Minibinder variants against an Ariadne domain-containing protein

Target, from a protostome Ariadne domain-containing protein: MQKIKNRINNKVMISSGTWIDWQYLLDAAALLAKCRYTLQYTYPYAYHMESGPRKELFEYQQAQLEAEIENLSWKIERAETTDRGDLENQMDIAEKRRSTLLKDFLEV

Starting minibinder, 83 residues: SNYSEYYKGLKFRDEGETDLGDGYSLVIRAFDSKERPGYLIFAATVIDPDGNETEIEDYDEYEELPDVALDAVEQAREFIENQ

Here is the predicted structure of the unmutated complex.
């Protein structure tokens, strides 16, 4: 209880001094949602792919995006103690994984 | 104002906007809390492709900032999917 109250107070103090940092958290949350949405669309496509190395690679890429989504979500929930550069790097990684998966999806 | 009665008369501090895809965007606006000096509260608004604004939730001034961002985006997606 006291730890949660201290965390809220520290968050408000940081936010009042760094309003531009609020925007990047909003963008991180939006990217997380976009990644989940992209991944959701790939499951029916992967299900109907012909068995073989291309399908195995595609499913490996799905698993990688799933892991990056989990890591991004974890960092957003701990943004008050997460370095901004670390969060932005994770966002770049997640977007690259999403783009790679989407590109393979669209190249059919 | 386009805000709910809860936000009426509150001092506006700042806002952020993010793209949700398919022509939708989300605006989060921050206000000074009346009840806890030095604290902020937030309002979230979905803007559809035609520019119509819908306020999707009232924010508790006790919520952590990352949880507010995640919750606002999740509720915006739910609102969009129910249209």
């Amino acid at each position: 209880m006291q730890k949660i109250k201290n965390r809220i107070n520290n968050k408000v103090m940081i936010s009042s001094g760094t309003w531009i940092d609020w925007q990047y958290l909003l963008d991180a949350a939006a990217l997380l949602a976009k990644c989940r949405y992209t991944l959701q669309y790939t499951y029916p496509y992967a299900y109907h792919m012909e068995s073989g190395p291309r399908k195995e690679l595609f499913e490996y890429q799905q698993a990688q995006l799933e892991a990056e989504i989990e890591n991004l979500s974890w960092k957003i929930e701990r943004a008050e103690t997460t370095d901004r550069g670390d969060l932005e790097n994770q966002m770049d990684i997640a977007e690259k994984r999403r783009s790679t998966l989407l590109k393979d999806f669209l190249e059919v | 104002s386009n805000y709910s009665e809860y936000y009426k008369g509150l001092k506006f501090r700042d806002e952020g906007e993010t793209d949700l895809g398919d022509g939708y965007s989300l605006v989060i606006r921050a206000f000074d809390s009346k009840e806890r000096p030095g604290y902020l509260i937030f309002a979230a608004t979905v803007i559809d492709p035609d520019g119509n604004e819908t306020e999707i939730e009232d924010y508790d001034e006790y919520e952590e900032l990352p949880d507010v961002a995640l919750d606002a985006v999740e509720q915006a997606r739910e609102f969009i999917e129910n249209q």

The site was mostly helical. In the starting design, the binder's second helix lay against target Trp22, Leu25, Ala29, Ala30, Ile76 and Glu77, while its strands and loops reached target Trp19, Trp22, Gln23, Leu26, Asp27 and Ala30. All structures and binding changes here were computed predictions, not measurements. Each mutant was made from and compared with the baseline, the best design up to that point.

With Gly38Met + Val73Met applied to the binder, predicted binding weakened sharply. Loop residue Gly38 had grazed target Val12, and helical Val73 had rested on target Ala29 and Ala30. The mutant had no reliable placement. Either methionine might have caused crowding, but their effects could not be separated.

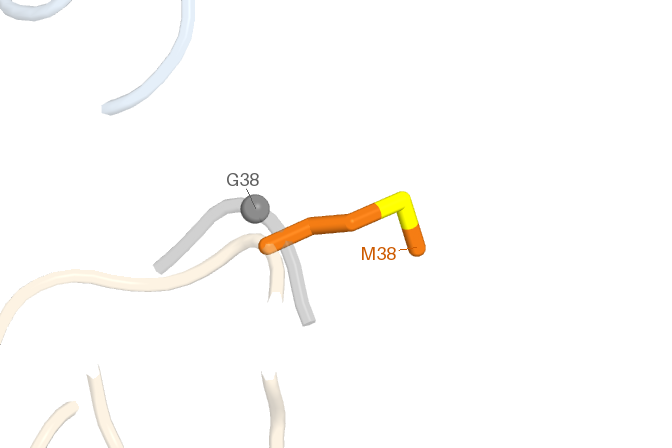
Gly38Met laid onto the earlier pose, with the old residue gray and the new orange; target residues, otherwise blue, are too distant to appear. Each close-up shows one of several predicted models, with close polar atoms joined by dashes; the text goes by what most predictions agree on, which may be fewer bonds.

Once Phe42Lys was introduced, the binder was expected to hold the target far more loosely. Phe42, on the third strand, had packed against target Trp22. No dependable pose emerged, plausibly because a charged, flexible lysine was a poor substitute for an aromatic ring beside tryptophan.

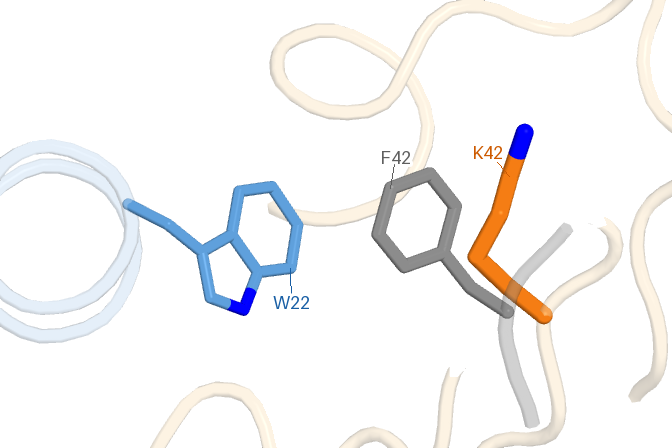
Phe42Lys laid onto the earlier pose, with target Trp22.

Val68Trp was a probable large impairment. Val68, in the second helix, had also contacted target Trp22, and the mutant could not be placed with confidence. Tryptophan kept the position hydrophobic, so excess bulk seemed the likelier problem.

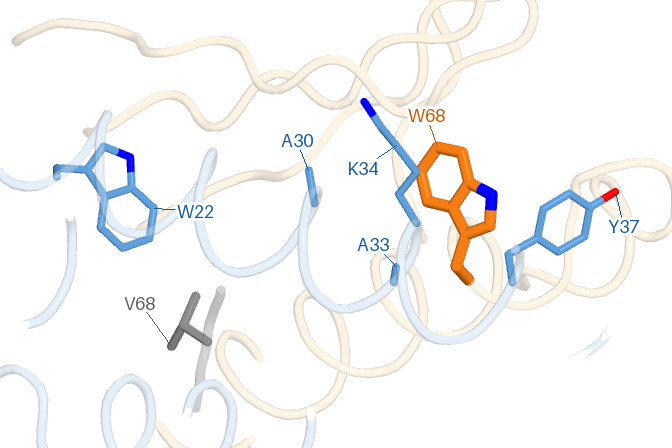
Val68Trp laid onto the earlier pose, with target Trp22, Ala30, Ala33, Lys34 and Tyr37.

Against the baseline, Leu65Glu was predicted to make a much poorer binder. Leu65, at the start of the second helix, had covered target Trp22 and Leu25. The mutant's pose was uncertain, consistent with the cost of burying a carboxylate against nonpolar side chains.

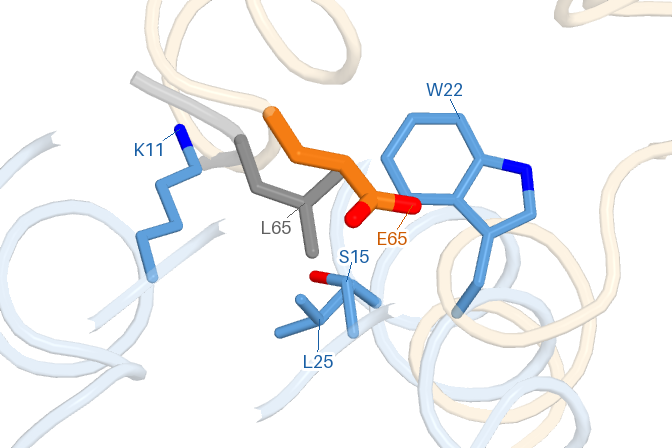
Leu65Glu laid onto the earlier pose, with target Lys11, Ser15, Trp22 and Leu25.

Following Asp19Lys, the target was expected to be bound about as well as by the baseline. Both side chains at this first-strand position only brushed target Ala30, which may explain why charge reversal was tolerated. The pose shifted, and binder Arg13 and Asp14 left target Trp19. The replacement was not kept.

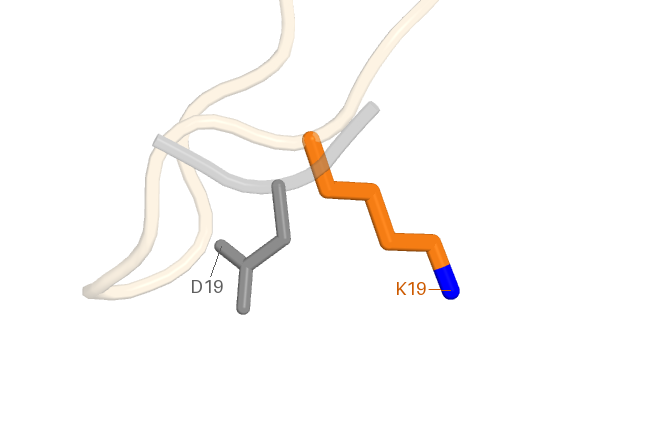
Asp19Lys, with no target residue near enough to draw.

When Asp22Leu + Val68Lys was applied, modelled binding fell steeply. Binder Asp22, in a loop, had scarcely reached target Tyr37, whereas Val68 had sat against target Trp22. No convincing complex formed. A charge beside that tryptophan was a plausible cause, though neither replacement was tried alone.

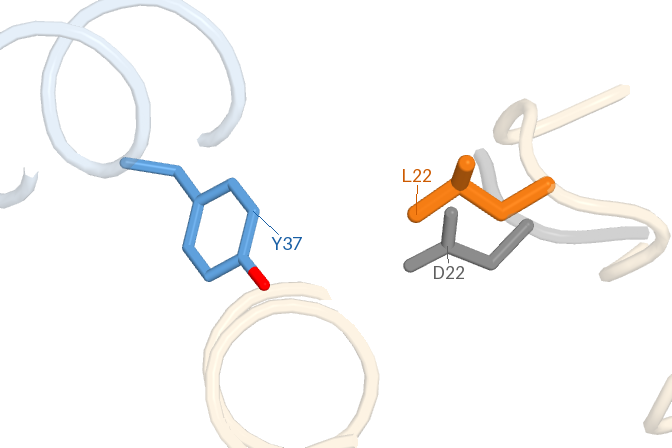
Asp22Leu laid onto the earlier pose, with target Tyr37.

With Thr18Phe in place, the binder was predicted to bind more loosely. First-strand Thr18 had fitted against target Leu26 and Ala30 and hydrogen-bonded to target Asp27. The new pose was unreliable; phenylalanine could not supply that bond and may have been too large for the space.

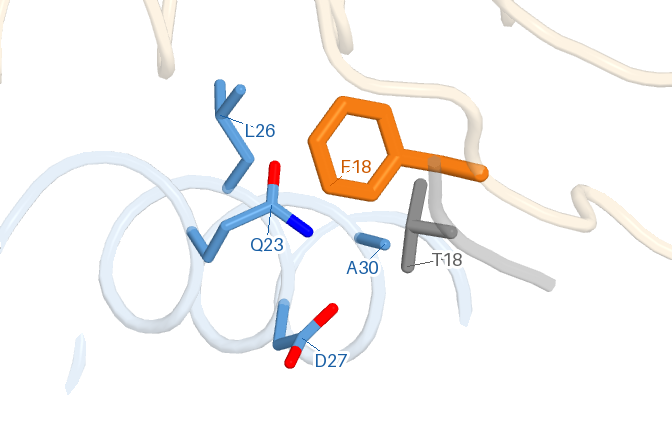
Thr18Phe, with target Gln23, Leu26, Asp27 and Ala30.

Arg13Ala came out as a likely severe setback. Loop residue Arg13 had leaned on target Trp19, and the mutant lacked a trustworthy pose. That contact did not explain the result, since Asp19Lys had shed it at no apparent cost.

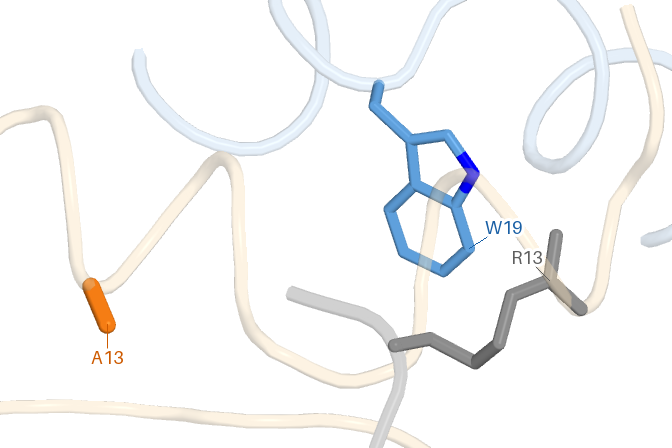
Arg13Ala laid onto the earlier pose, with target Trp19.

Relative to the baseline, Leu26His gave a far poorer predicted binder. Binder Leu26, on the second strand, had only skimmed the target's own Leu26, and the mutant had no clear placement. So slight a contact explained little; histidine may instead have disturbed the binder's internal packing.

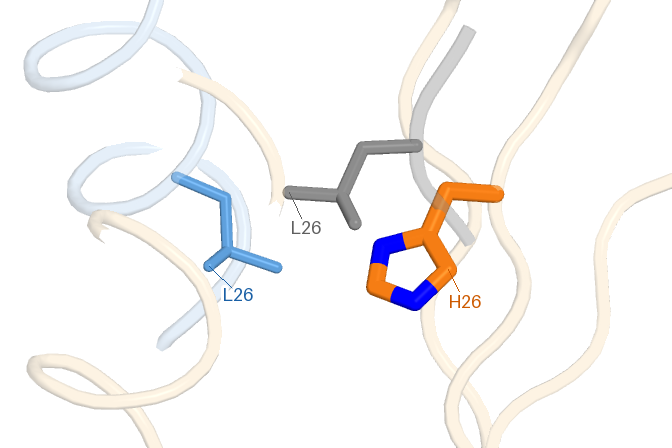
Binder Leu26His, with target Leu26.

After Pro66Trp, computed binding roughly matched the baseline. Pro66, early in the second helix, had met target Ile76 and Glu77; tryptophan met target Leu25, Ile76 and Ala79 in a shifted pose. Binder Glu64 gained contact with target Lys5, while binder Arg13 lost target Trp19. Gains and losses may have cancelled, and proline stayed.

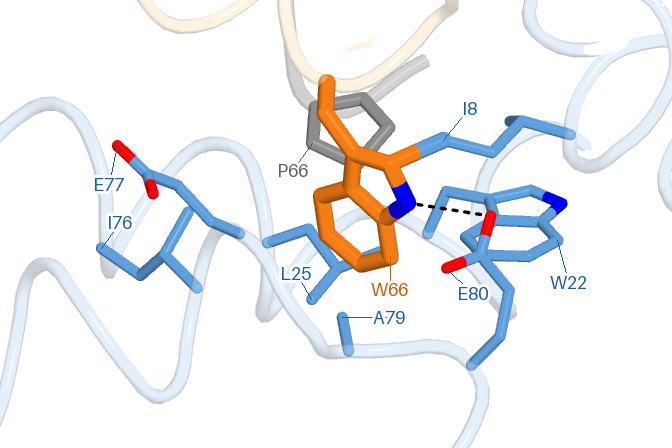
Pro66Trp, with target residues including Leu25, Ile76, Glu77 and Ala79.

When Leu65Pro was applied, the predicted interaction weakened greatly, and no credible pose remained. Proline lacked leucine's reach toward target Trp22 and Leu25 and also constrained the backbone. Together with Leu65Glu, this suggested a need for a sizeable nonpolar side chain here.

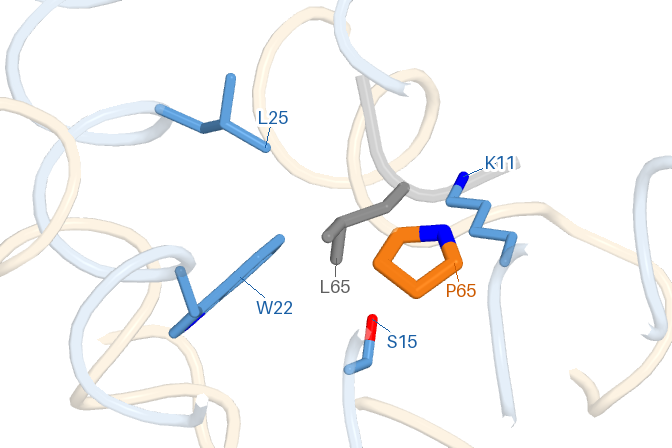
Leu65Pro laid onto the earlier pose, with target Lys11, Ser15, Trp22 and Leu25.

Once Pro66Ala was introduced, the binder was expected to bind more tightly. Proline's packing against target Ile76 and Glu77 gave way to light contact with target Leu25 and Ile76. The pose shifted: binder Ala69 gained target Leu26, binder Leu65 lost target Leu25, and binder Arg13 and Asp14 left target Trp19. The smaller residue perhaps let the helix settle more favorably. This mutant became the baseline.

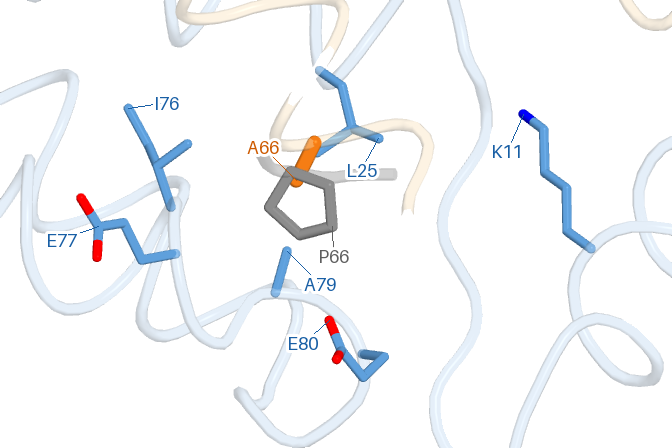
Pro66Ala, with target residues including Leu25, Ile76 and Glu77.

Val73Ser on this baseline was a probable major impairment. Valine had contacted target Ala29 and Ala30, and the mutant could not be positioned reliably. A smaller, polar side chain may have removed packing that this version of the binder depended on.

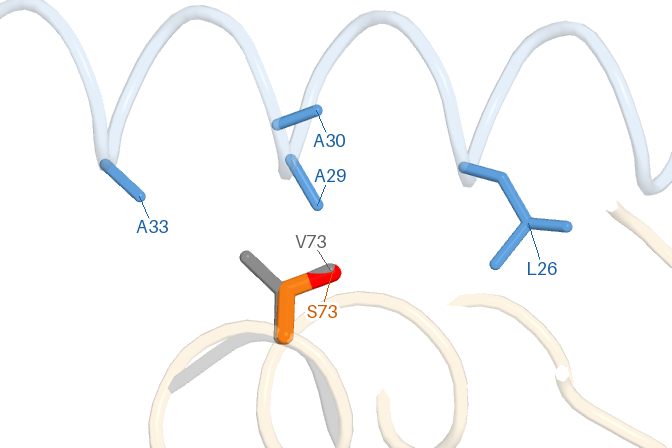
Val73Ser laid onto the earlier pose, with target Leu26, Ala29, Ala30 and Ala33.

Against the baseline, Thr18Val + Glu64Lys was predicted to make a better binder. In a shifted pose, Val18 kept threonine's packing against target Leu26 and Ala30 but lost the hydrogen bond to target Asp27. Loop residue Glu64 had faced a like charge in target Glu80; lysine formed a salt bridge with it and a hydrogen bond to the backbone of target Glu77. Turning repulsion into attraction plausibly helped, although neither replacement was isolated. Both were carried forward.

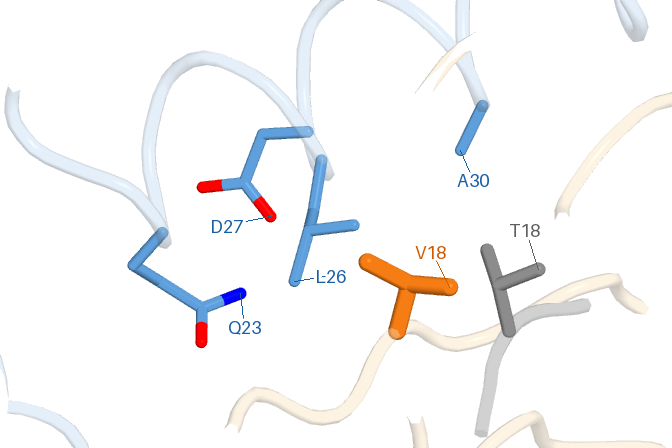
Thr18Val, with target Gln23, Leu26, Asp27 and Ala30.

Following Ala66Tyr + Leu70Val, predicted binding was far worse than the baseline's. Ala66 by then sat against target Leu25 and Ile76, but tyrosine kept only Leu25. Shortening helical Leu70 left marginal contact with target Ala29 and Ile76. Binder Lys64 lost its backbone bond and Ala69 lost target Leu26, suggesting an unseated helix. New contact between binder Asp14 and target Val12, and a salt bridge from binder Glu74 to target Arg36, apparently did not compensate.

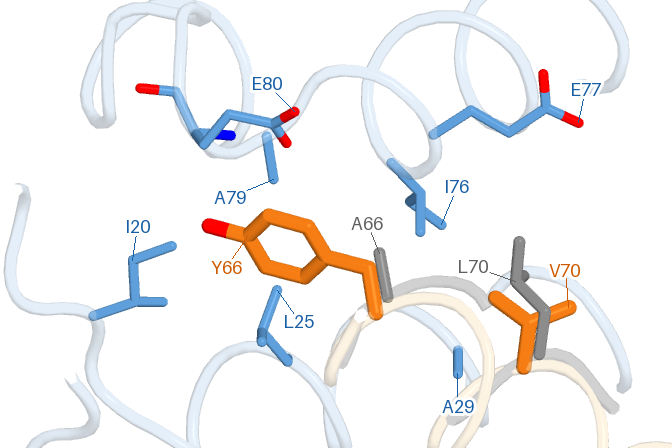
Ala66Tyr + Leu70Val, with target residues including Leu25, Ala29, Ile76 and Glu77.

With Gly16Val + Ala69Ile applied, computed binding dropped sharply. First-strand Gly16 had lightly touched target Trp22, Gln23 and Leu26, while helical Ala69 had nestled against target Trp22, Leu25 and Leu26. The mutant's pose was unresolved; either branched side chain could have overfilled this shared space.

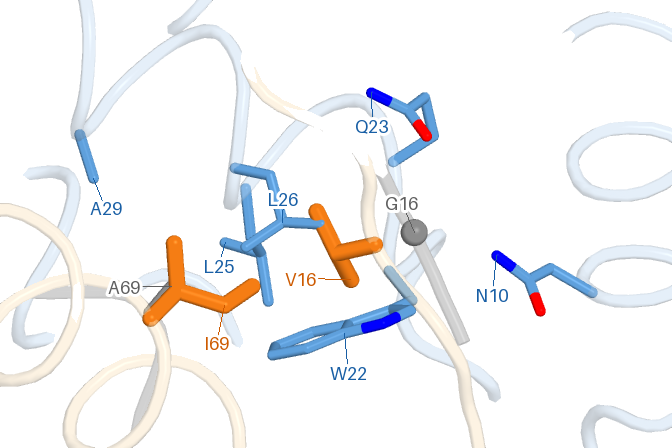
Gly16Val + Ala69Ile laid onto the earlier pose, with target residues including Trp22, Gln23, Leu25 and Leu26.

Once Asp19Ala + Ala66Ile was introduced, the binder was expected to bind more loosely. Position 19 stayed peripheral, grazing target Lys3 instead of Ala30, and Ile66 retained target Leu25 and Ile76. Binder Arg13 bonded to the backbone of target Met13, and binder Asp14 reached target Val12. However, Lys64 lost its bond to target Glu77 and Ala69 lost target Leu25, possibly because isoleucine displaced the helix.

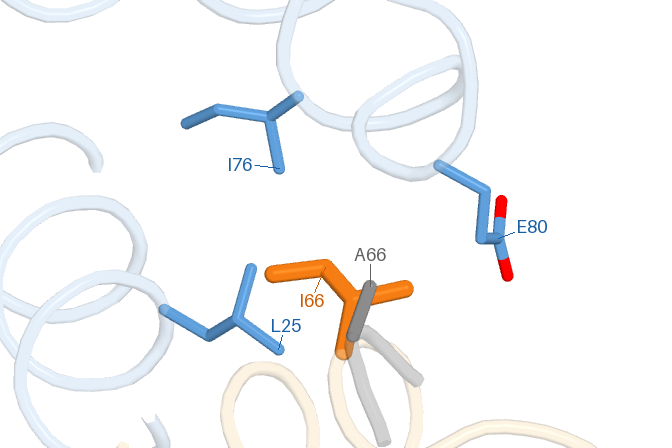
Ala66Ile, with target Leu25, Ile76 and Glu80.

Val73Ser, now on the baseline carrying Val18 and Lys64, was a probable improvement. Serine kept valine's contact with target Ala29. As the pose shifted, binder Arg77 settled against target Ala33 and Lys34, and binder Glu81 hydrogen-bonded to target Tyr41. The intervening replacements may have secured the binder enough for a smaller residue to bring the helix's far end closer. Serine was kept.

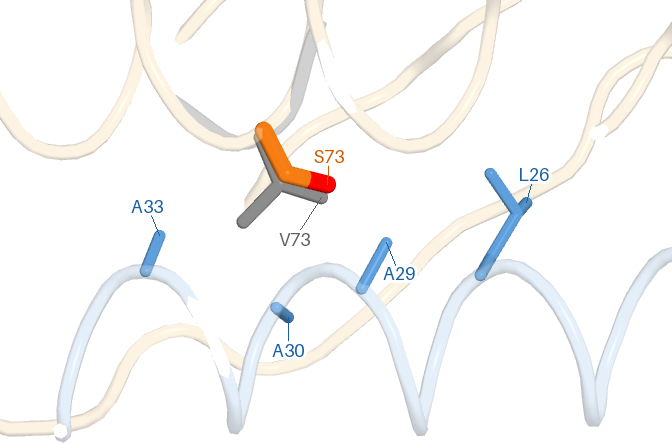
Val73Ser, with the old binder laid onto the new pose beside target Leu26, Ala29, Ala30 and Ala33.

The best design overall carried Thr18Val + Glu64Lys + Pro66Ala + Val73Ser and ranked far above the start, with a confidently predicted interface: SNYSEYYKGLKFRDEGEVDLGDGYSLVIRAFDSKERPGYLIFAATVIDPDGNETEIEDYDEYEKLADVALDASEQAREFIENQ

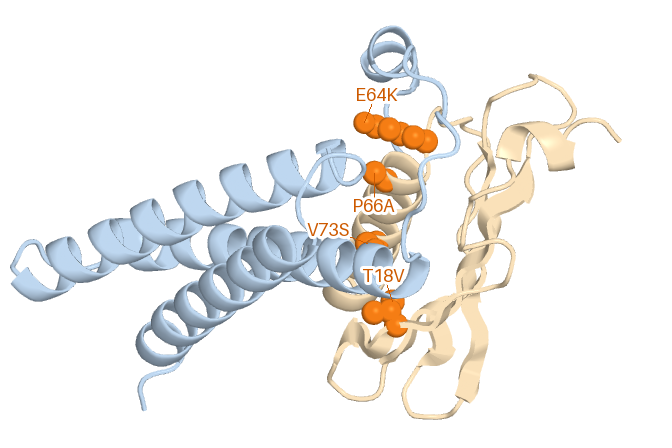
The whole final complex, target pale blue and binder pale orange, with side chains that differ from the start as orange spheres.

The predictions favored a closely fitted nonpolar cover over target Trp22, Leu25, Leu26, Ala29 and Ile76. On the binder, that meant Ile28, Leu65, Val68 and Leu70, alanines at 66 and 69, and a compact residue at 18. Around this core, binder Lys64 bonded to the backbone of target Glu77, and the backbone of binder Glu17 bonded to target Gln23. Binder Arg77, Glu78 and Glu81 extended the interface over target Tyr37 and its neighbors. Serine at binder position 73 was favored only once Val18 and Lys64 were present.

The predictions disfavored charge beside target Trp22, aromatic bulk at binder positions 18 and 68, and proline at 65, and no design with a larger residue at 66 outranked its alanine counterpart. They also favored keeping binder Arg13, Leu26 and Phe42, although none was among the final design's main contacts.